# Reshaping a helical minibinder against a BadM/Rrf2 family regulator

A lone tryptophan, the only one in the target sequence, sits among the hydrophobic helical residues of this binding site. The target is a BadM/Rrf2 family transcriptional regulator from Spirochaetia, possibly one domain of it, and the binder is an 84-residue, two-helix miniprotein.

Target: MKITSKGRYGLKIMLELSAPEARSRLLKSREIAENQNIPLKYLEQIINILKKRGLVISVRGAEGGYRIARDPQEITVFQILTALEGDLSILDKNSDLNEGYRALFWTDIDNRIKEMLDINLLDFLNQSRSIQDSLMYYI

Starting binder: NLDQIIRQFVQSILRVELMRFLLNRTYPRKKKKLIENGESPEALERLKRKYQSAQKDLDELEKEDWKDFYAKAEEELEKAEEQQ

In silico complex, binder last:
Amino acid sequence: MKITSKGRYGLKIMLELSAPEARSRLLKSREIAENQNIPLKYLEQIINILKKRGLVISVRGAEGGYRIARDPQEITVFQILTALEGDLSILDKNSDLNEGYRALFWTDIDNRIKEMLDINLLDFLNQSRSIQDSLMYYI
Amino acid sequence: NLDQIIRQFVQSILRVELMRFLLNRTYPRKKKKLIENGESPEALERLKRKYQSAQKDLDELEKEDWKDFYAKAEEELEKAEEQQ
Repeated sequence: MKITSKGRYGLKIMLELSAPEARSRLLKSREIAENQNIPLKYLEQIINILKKRGLVISVRGAEGGYRIARDPQEITVFQILTALEGDLSILDKNSDLNEGYRALFWTDIDNRIKEMLDINLLDFLNQSRSIQDSLMYYI
Repeated sequence: NLDQIIRQFVQSILRVELMRFLLNRTYPRKKKKLIENGESPEALERLKRKYQSAQKDLDELEKEDWKDFYAKAEEELEKAEEQQ
């Protein structure tokens, strides 16, 4: 699986918008960028992609900002990554080395990984609670 | 077996991304608290360096996850080829 900086930032943006404290309000671009340490120009590029793919909604006005387009239970990690990366091949495997049985083997792995990324965003976010204690060893 | 190898790999990669998310939420809050408390510039610099080191450690964990996955998957492929 190749997750570029674009895919990683997009996942962090969607997690920010899915957090319980974000569900009651709209978040501004600057707020999201500061919370996740994303360059503001790059964040705006990524949010435009997420909007076009129906994952984020923008609201104009003094109380404007961004919100998740659907319930986090209706959005998957796979959908977010696909929106940003565009490539269905999770493993960057080359055709010339994968003939016959070897091609079937890596295709099967690729499909299984894609299925396991079909975790909904709410369940994914909730897994963060189980690793919160581990964070103290880093910061 | 291959199913376990794939499951452990995906779970580990997703765990790294969740750690990145949490780290990025935690650093600004701690930084703001230090500033509000009038802490020294040295305290702010120490926090910044811990954050940067943590991100680097996560980058290395991700590289190790990919390396381990490919090695284990290739081993399973070799076993399967021998059974043909």

Structures and outcomes alike are a model's in silico predictions, not measurements. Each step modifies the incumbent, the best design so far, and is compared with it.

## Step 1: R15Q and A80G

Binder Arg15, in helix 1, lies against target Ile131 and hydrogen-bonds to Ser134; binder Ala80, in helix 2, touches target Tyr101. The predicted verdict is inconsequential, so the starting design stays. The hydrogen bond goes and both packing contacts fade, suggesting that these interactions contribute little.

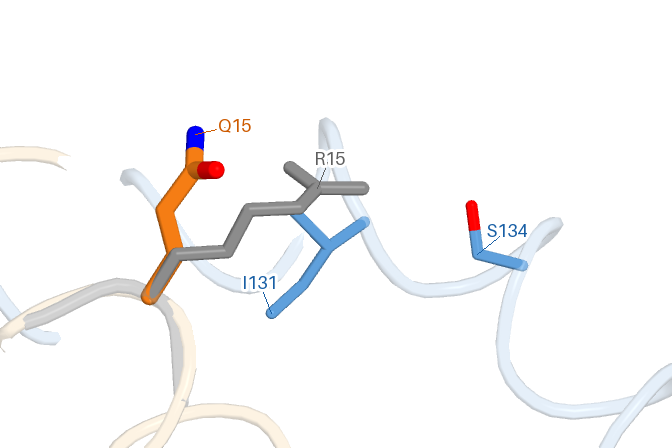
R15Q beside target Ile131 and Ser134, with the old side chain gray, the new one orange and target residues blue. Only one of the repeated predictions is pictured each time, with dashes for its possible hydrogen bonds; a bond that most other predictions lack is treated as absent in the text.

## Step 2: D3Y and F21E

In helix 1, binder Asp3 pairs with target Arg112, while binder Phe21 nestles among target Lys12, Leu15, Glu16, Gln36 and Leu125. These replacements sharply reduce predicted affinity and are dropped. The tyrosine reaches target Met116, and the glutamate forms a salt bridge with Lys12 but abandons Leu15 and Leu125. A charge is probably a poor substitute for the ring's nonpolar surface, though D3Y may share the blame.

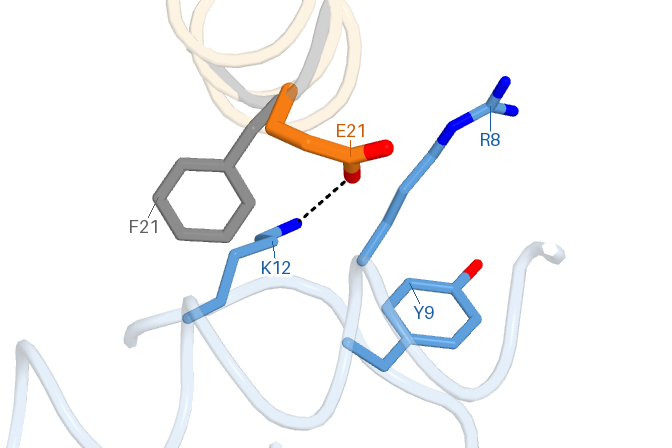
F21E near target Arg8, Tyr9 and Lys12, with the old binder laid onto the new pose.

## Step 3: R20Q and T26R

Along helix 1, binder Arg20 sits close to the like-charged target Arg8, and binder Thr26 touches target Leu135. Against the incumbent, predicted binding is superior, and both replacements are carried forward. The glutamine rests on target Lys12, while the new arginine lies along Leu135, Met136 and Ile139, hydrogen-bonding to the backbone of Leu135 and Ile139. Relief of repulsion and a better grip on the target's C-terminus could both contribute.

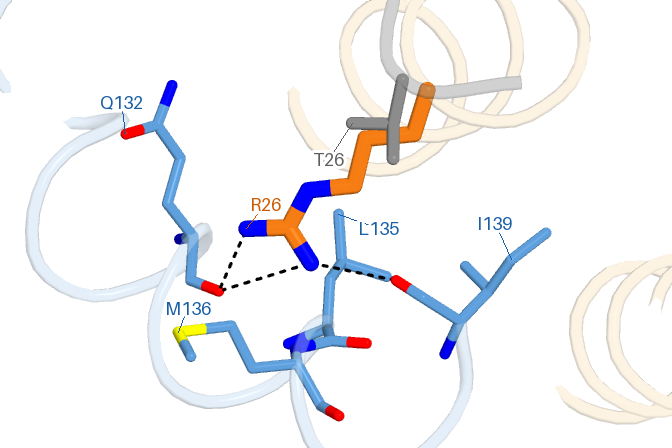
T26R with target Gln132, Leu135, Met136 and Ile139.

## Step 4: D3P and P28A

Binder Asp3 still pairs with target Arg112, and binder Pro28, within helix 1, grazes target Glu34. The model judges this variant beneficial, and it becomes the incumbent. The new proline only brushes Arg112, while the alanine settles against target Asn35. The explanation may lie in the backbone, since proline is tolerated in a helix's first turn but disrupts later ones.

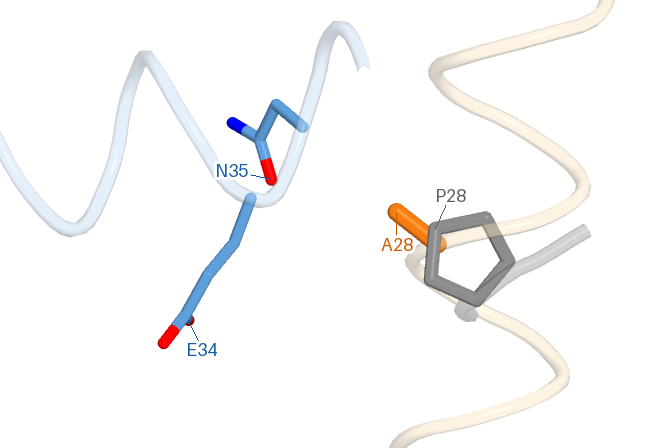
P28A beside target Glu34 and Asn35.

## Step 5: E62A and W66I

In helix 2, binder Glu62 forms a salt bridge with target Arg8, and binder Trp66 covers target Met1 and Ile90. The replacements are neutral for predicted affinity and are not kept. The alanine makes no lasting contact and the isoleucine barely reaches Met1, so neither original interaction appears essential.

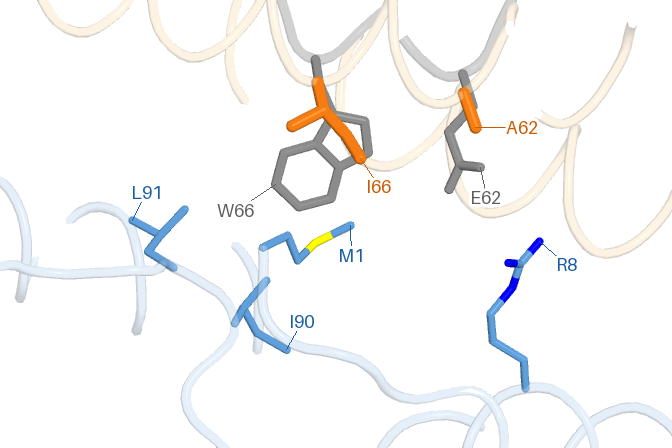
W66I and E62A with target Met1, Arg8, Ile90 and Leu91.

## Step 6: Y51H and L77R

Also in helix 2, binder Tyr51 touches target Ile139, and binder Leu77 contacts target Tyr101, Arg102, Phe105 and Trp106, the lone tryptophan. Modelled binding is about level with the incumbent's, which stays. The histidine disengages, but the arginine retains all of leucine's partners except Trp106. Its aliphatic stem may stand in for leucine, despite the like charge of Arg102.

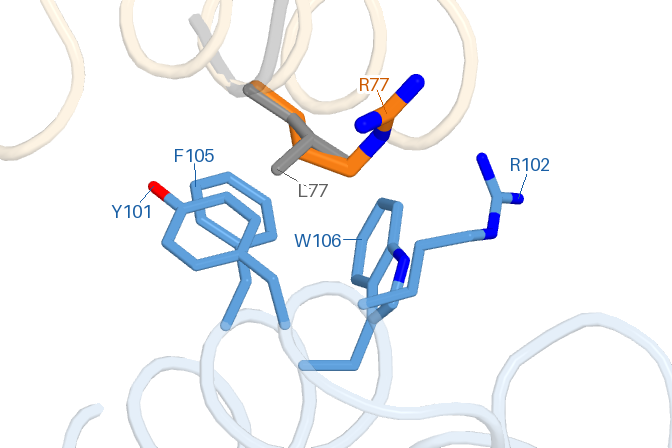
L77R among target Tyr101, Arg102, Phe105 and Trp106.

## Step 7: M19W and A28K

Binder Met19, in helix 1, touches target Ile131, and binder Ala28 touches target Asn35. The computed effect is negligible, so the incumbent remains. The tryptophan spreads across target Ile131, Ser134, Leu135 and Tyr138, and the lysine pairs with Glu34. These added contacts do not explain the flat result.

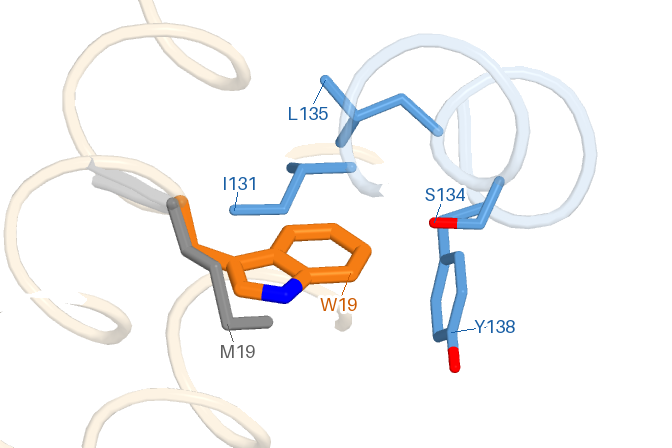
M19W against target Ile131, Ser134, Leu135 and Tyr138.

## Step 8: M19F and L23M

Binder Met19 rests on target Ile131, and a turn later binder Leu23 meets target Leu135 and Ile139. These replacements leave predicted affinity about unchanged and are set aside. The phenylalanine adds Leu135 and Tyr138, while the new methionine loses Ile139. This surface seems to accept varied hydrophobic side chains without rewarding bulk.

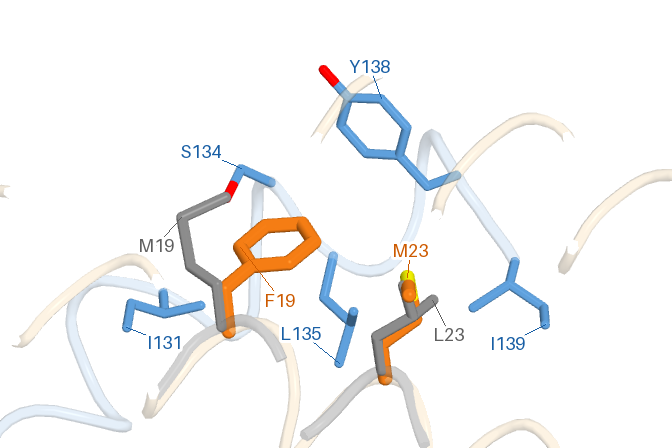
M19F and L23M with target Ile131, Ser134, Leu135, Tyr138 and Ile139.

## Step 9: F69Y and E74S

In helix 2, binder Phe69 lies against target Leu91 and Ile109, and binder Glu74 pairs with target Arg102. Predicted binding is inferior to the incumbent's, and the pair is rejected. The tyrosine only skims target Ile90, Ile109 and Ile113, and the serine has no steady partner. Looser hydrophobic packing, the missing salt bridge or both may be responsible.

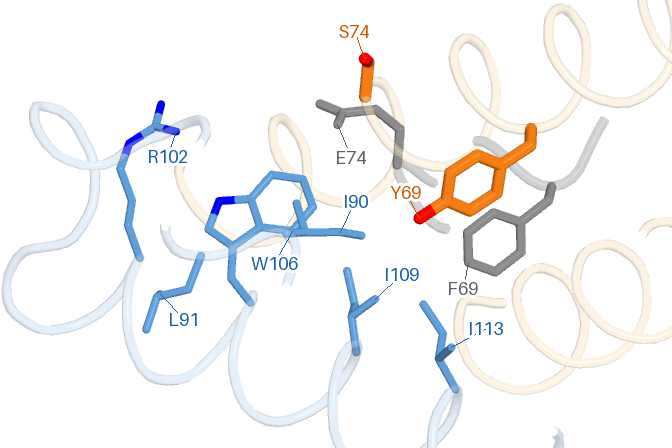
F69Y and E74S near target Ile90, Leu91, Arg102, Trp106, Ile109 and Ile113.

## Step 10: L14W and A73R

Binder Leu14, in helix 1, fits among target Val77, Leu117, Ile119 and Phe124; binder Ala73, in helix 2, faces target Trp106. The predicted verdict is strongly detrimental, and neither is kept. The new tryptophan reaches additional residues, including target Leu11 and Leu81, but the arginine finds no stable contact, and binder Phe9 and Val10 lose target Ile113. Bulk at either position may be prying the helices off the target.

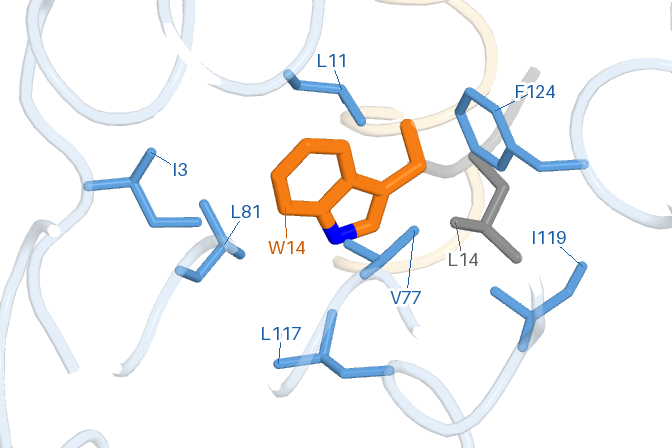
L14W among target Ile3, Leu11, Val77, Leu81, Leu117, Ile119 and Phe124.

## Step 11: K50A and Y70F

In helix 2, binder Lys50 grazes target Tyr138, while binder Tyr70 contacts target Leu91 and Trp106 and hydrogen-bonds to the Asp92 backbone. The replacements have no clear effect on modelled affinity, so the incumbent stays. The alanine remains marginal, and the phenylalanine keeps both packing partners and adds target Lys93. The hydroxyl appears dispensable.

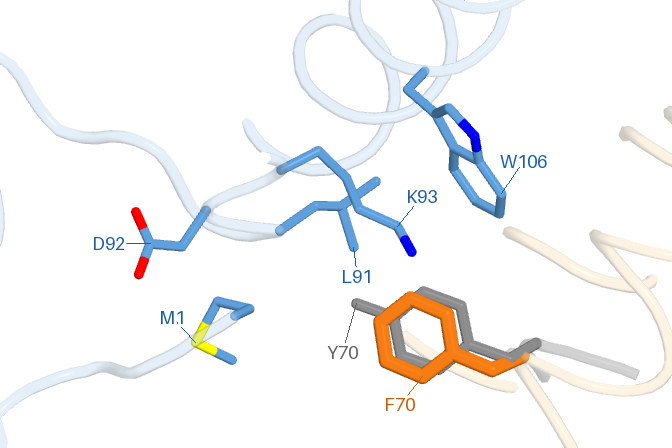
Y70F with target Met1, Leu91, Asp92, Lys93 and Trp106.

## Step 12: W66M and A73W

Binder Trp66 covers target Met1 and Ile90, and binder Ala73 faces target Trp106. This variant is predicted to bind less well than the incumbent and is discarded. The methionine disengages, while the new tryptophan contacts target Leu91 and Trp106, and binder Phe9 again loses target Ile113. Since position 66 tolerated isoleucine, crowding at 73 is the likelier cause.

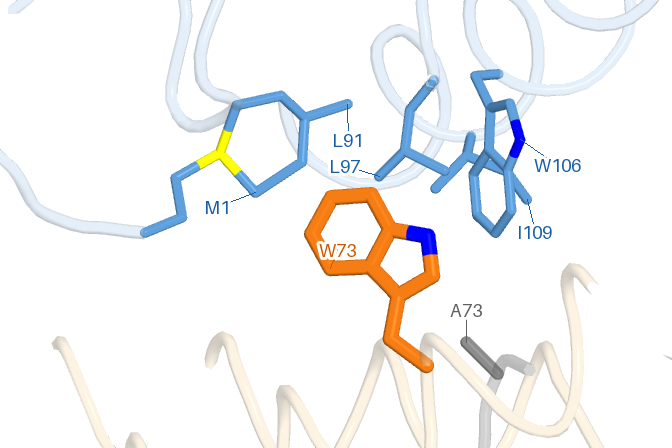
A73W near target Met1, Leu91, Leu97, Trp106 and Ile109.

## Step 13: D57E and Y70F

Binder Asp57, in helix 2, brushes target Tyr138, and binder Tyr70 engages target Leu91, Trp106 and the Asp92 backbone. The model finds little difference, and the incumbent is retained. The longer glutamate now rests on Tyr138. The phenylalanine again preserves the packing without the hydrogen bond, suggesting the ring is the useful part.

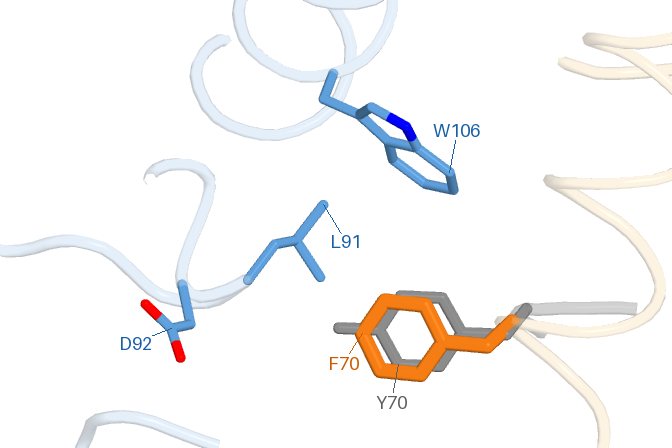
Y70F beside target Leu91, Asp92 and Trp106.

## Step 14: F69I and E74I

Binder Phe69 contacts target Leu91 and Ile109, and binder Glu74 bridges to target Arg102. The replacements lower predicted affinity and are not adopted. Binder Ile69 scarcely touches target Ile90, binder Ile74 turns to target Trp106, and helix 1 loses Ile113. As in step 9, packing and salt bridge are lost together, so their contributions cannot be separated.

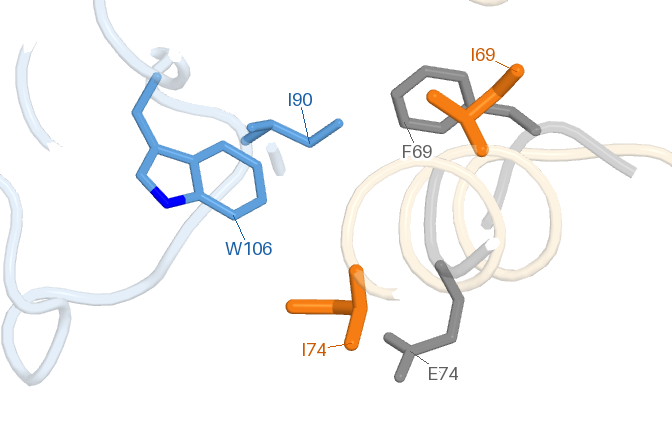
F69I and E74I near target Ile90 and Trp106, with the old binder laid onto the new pose.

## Step 15: F21I and A73P

Binder Phe21 sits against target Leu15, Glu16 and Gln36, and binder Ala73 against target Trp106. Predicted binding is far inferior to the incumbent's, and the variant is dropped. The model cannot place the binder reliably, so there are no new contacts to interpret. Isoleucine may fit the ring's niche poorly, and proline could break helix 2.

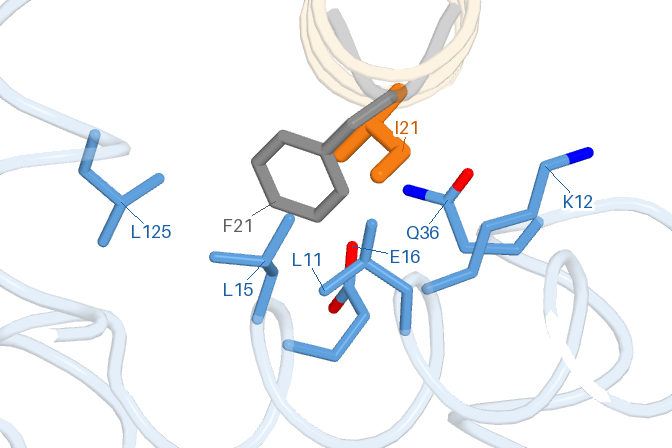
F21I with target Leu11, Lys12, Leu15, Glu16, Gln36 and Leu125.

## Step 16: P3Q and Q20L

Binder Pro3 grazes target Arg112, and binder Gln20 rests on target Lys12. The computed outcome is essentially a tie, leaving the incumbent in place. The new glutamine also just brushes Arg112, and the leucine skims target Arg8, Lys12 and Gln36. Proline seems unnecessary at 3, and being uncharged may be enough at 20.

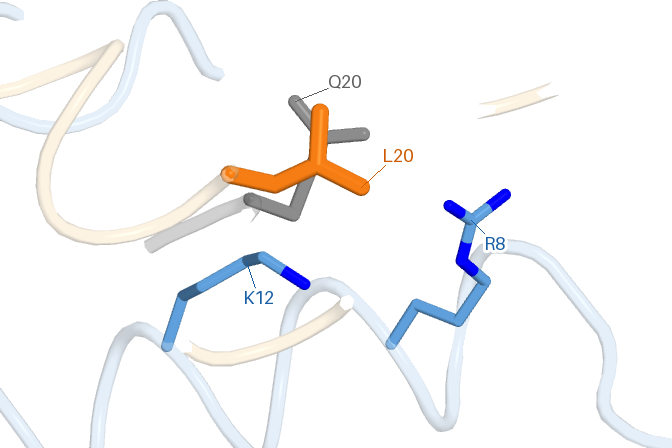
Q20L beside target Arg8 and Lys12.

## Step 17: P3R and R15Q

Binder Pro3 lightly touches target Arg112, and binder Arg15 lies on target Ile131. These replacements are predicted to be neutral for affinity and are not kept. The new arginine barely reaches target Arg112 and Met116, while the glutamine maintains the Ile131 contact. Both positions look permissive.

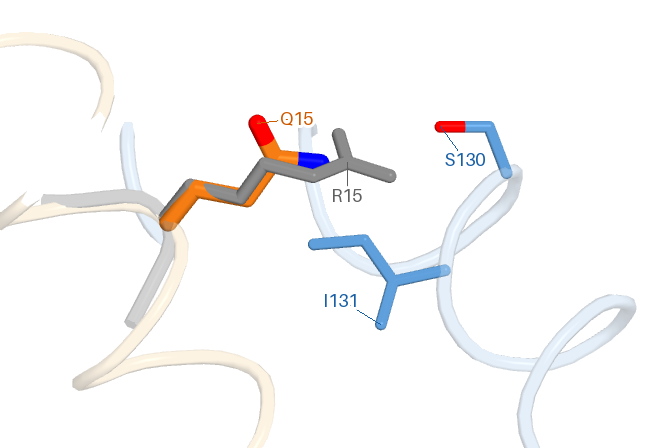
R15Q beside target Ser130 and Ile131.

## The final design

The best design is that of step 4, carrying D3P, R20Q, T26R and P28A. It is predicted to bind better than the start, with a confidently modelled interface.

Final binder: NLPQIIRQFVQSILRVELMQFLLNRRYARKKKKLIENGESPEALERLKRKYQSAQKDLDELEKEDWKDFYAKAEEELEKAEEQQ

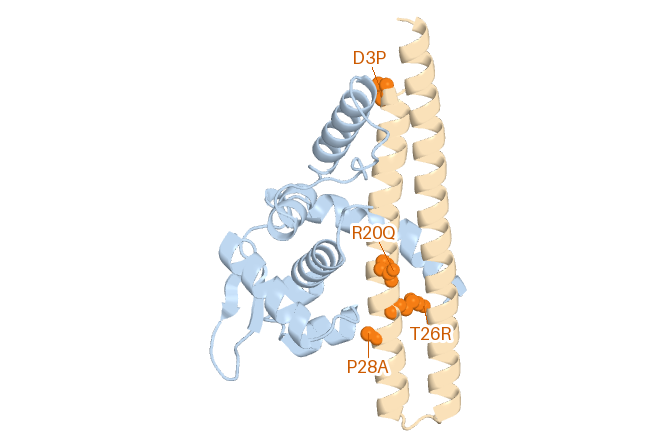
The final complex, target pale blue and binder pale orange, with side chains that differ from the start as orange spheres.

## What this target wants

The predictions favor a long hydrophobic face on two unbroken helices. On binder helix 1, Phe9 and Val10 cover target Ile113, Leu14 fits beside target Leu117 and Phe124, Leu18 and Leu22 meet target Ile131, and the Phe21 ring lies against target Leu15. On binder helix 2, Phe69 meets target Leu91 and Ile109, while an aromatic ring at 70, a small alanine at 73 and Leu77 gather around target Trp106.

Around this core, the favored binder has an uncharged residue at 20 near target Arg8 and Lys12, an arginine at 26 reaching the C-terminal backbone, no proline at 28, and a glutamate at 74 facing target Arg102. Binder positions 3, 15 and 19 accept varied side chains, and extra contacts at 19 bring no predicted gain.

The predictions argue against enlarging binder Leu14, putting bulk or proline at 73, replacing Phe21, or giving up Phe69 and Glu74 together. Every replacement came paired with another, so these individual assignments remain inferences.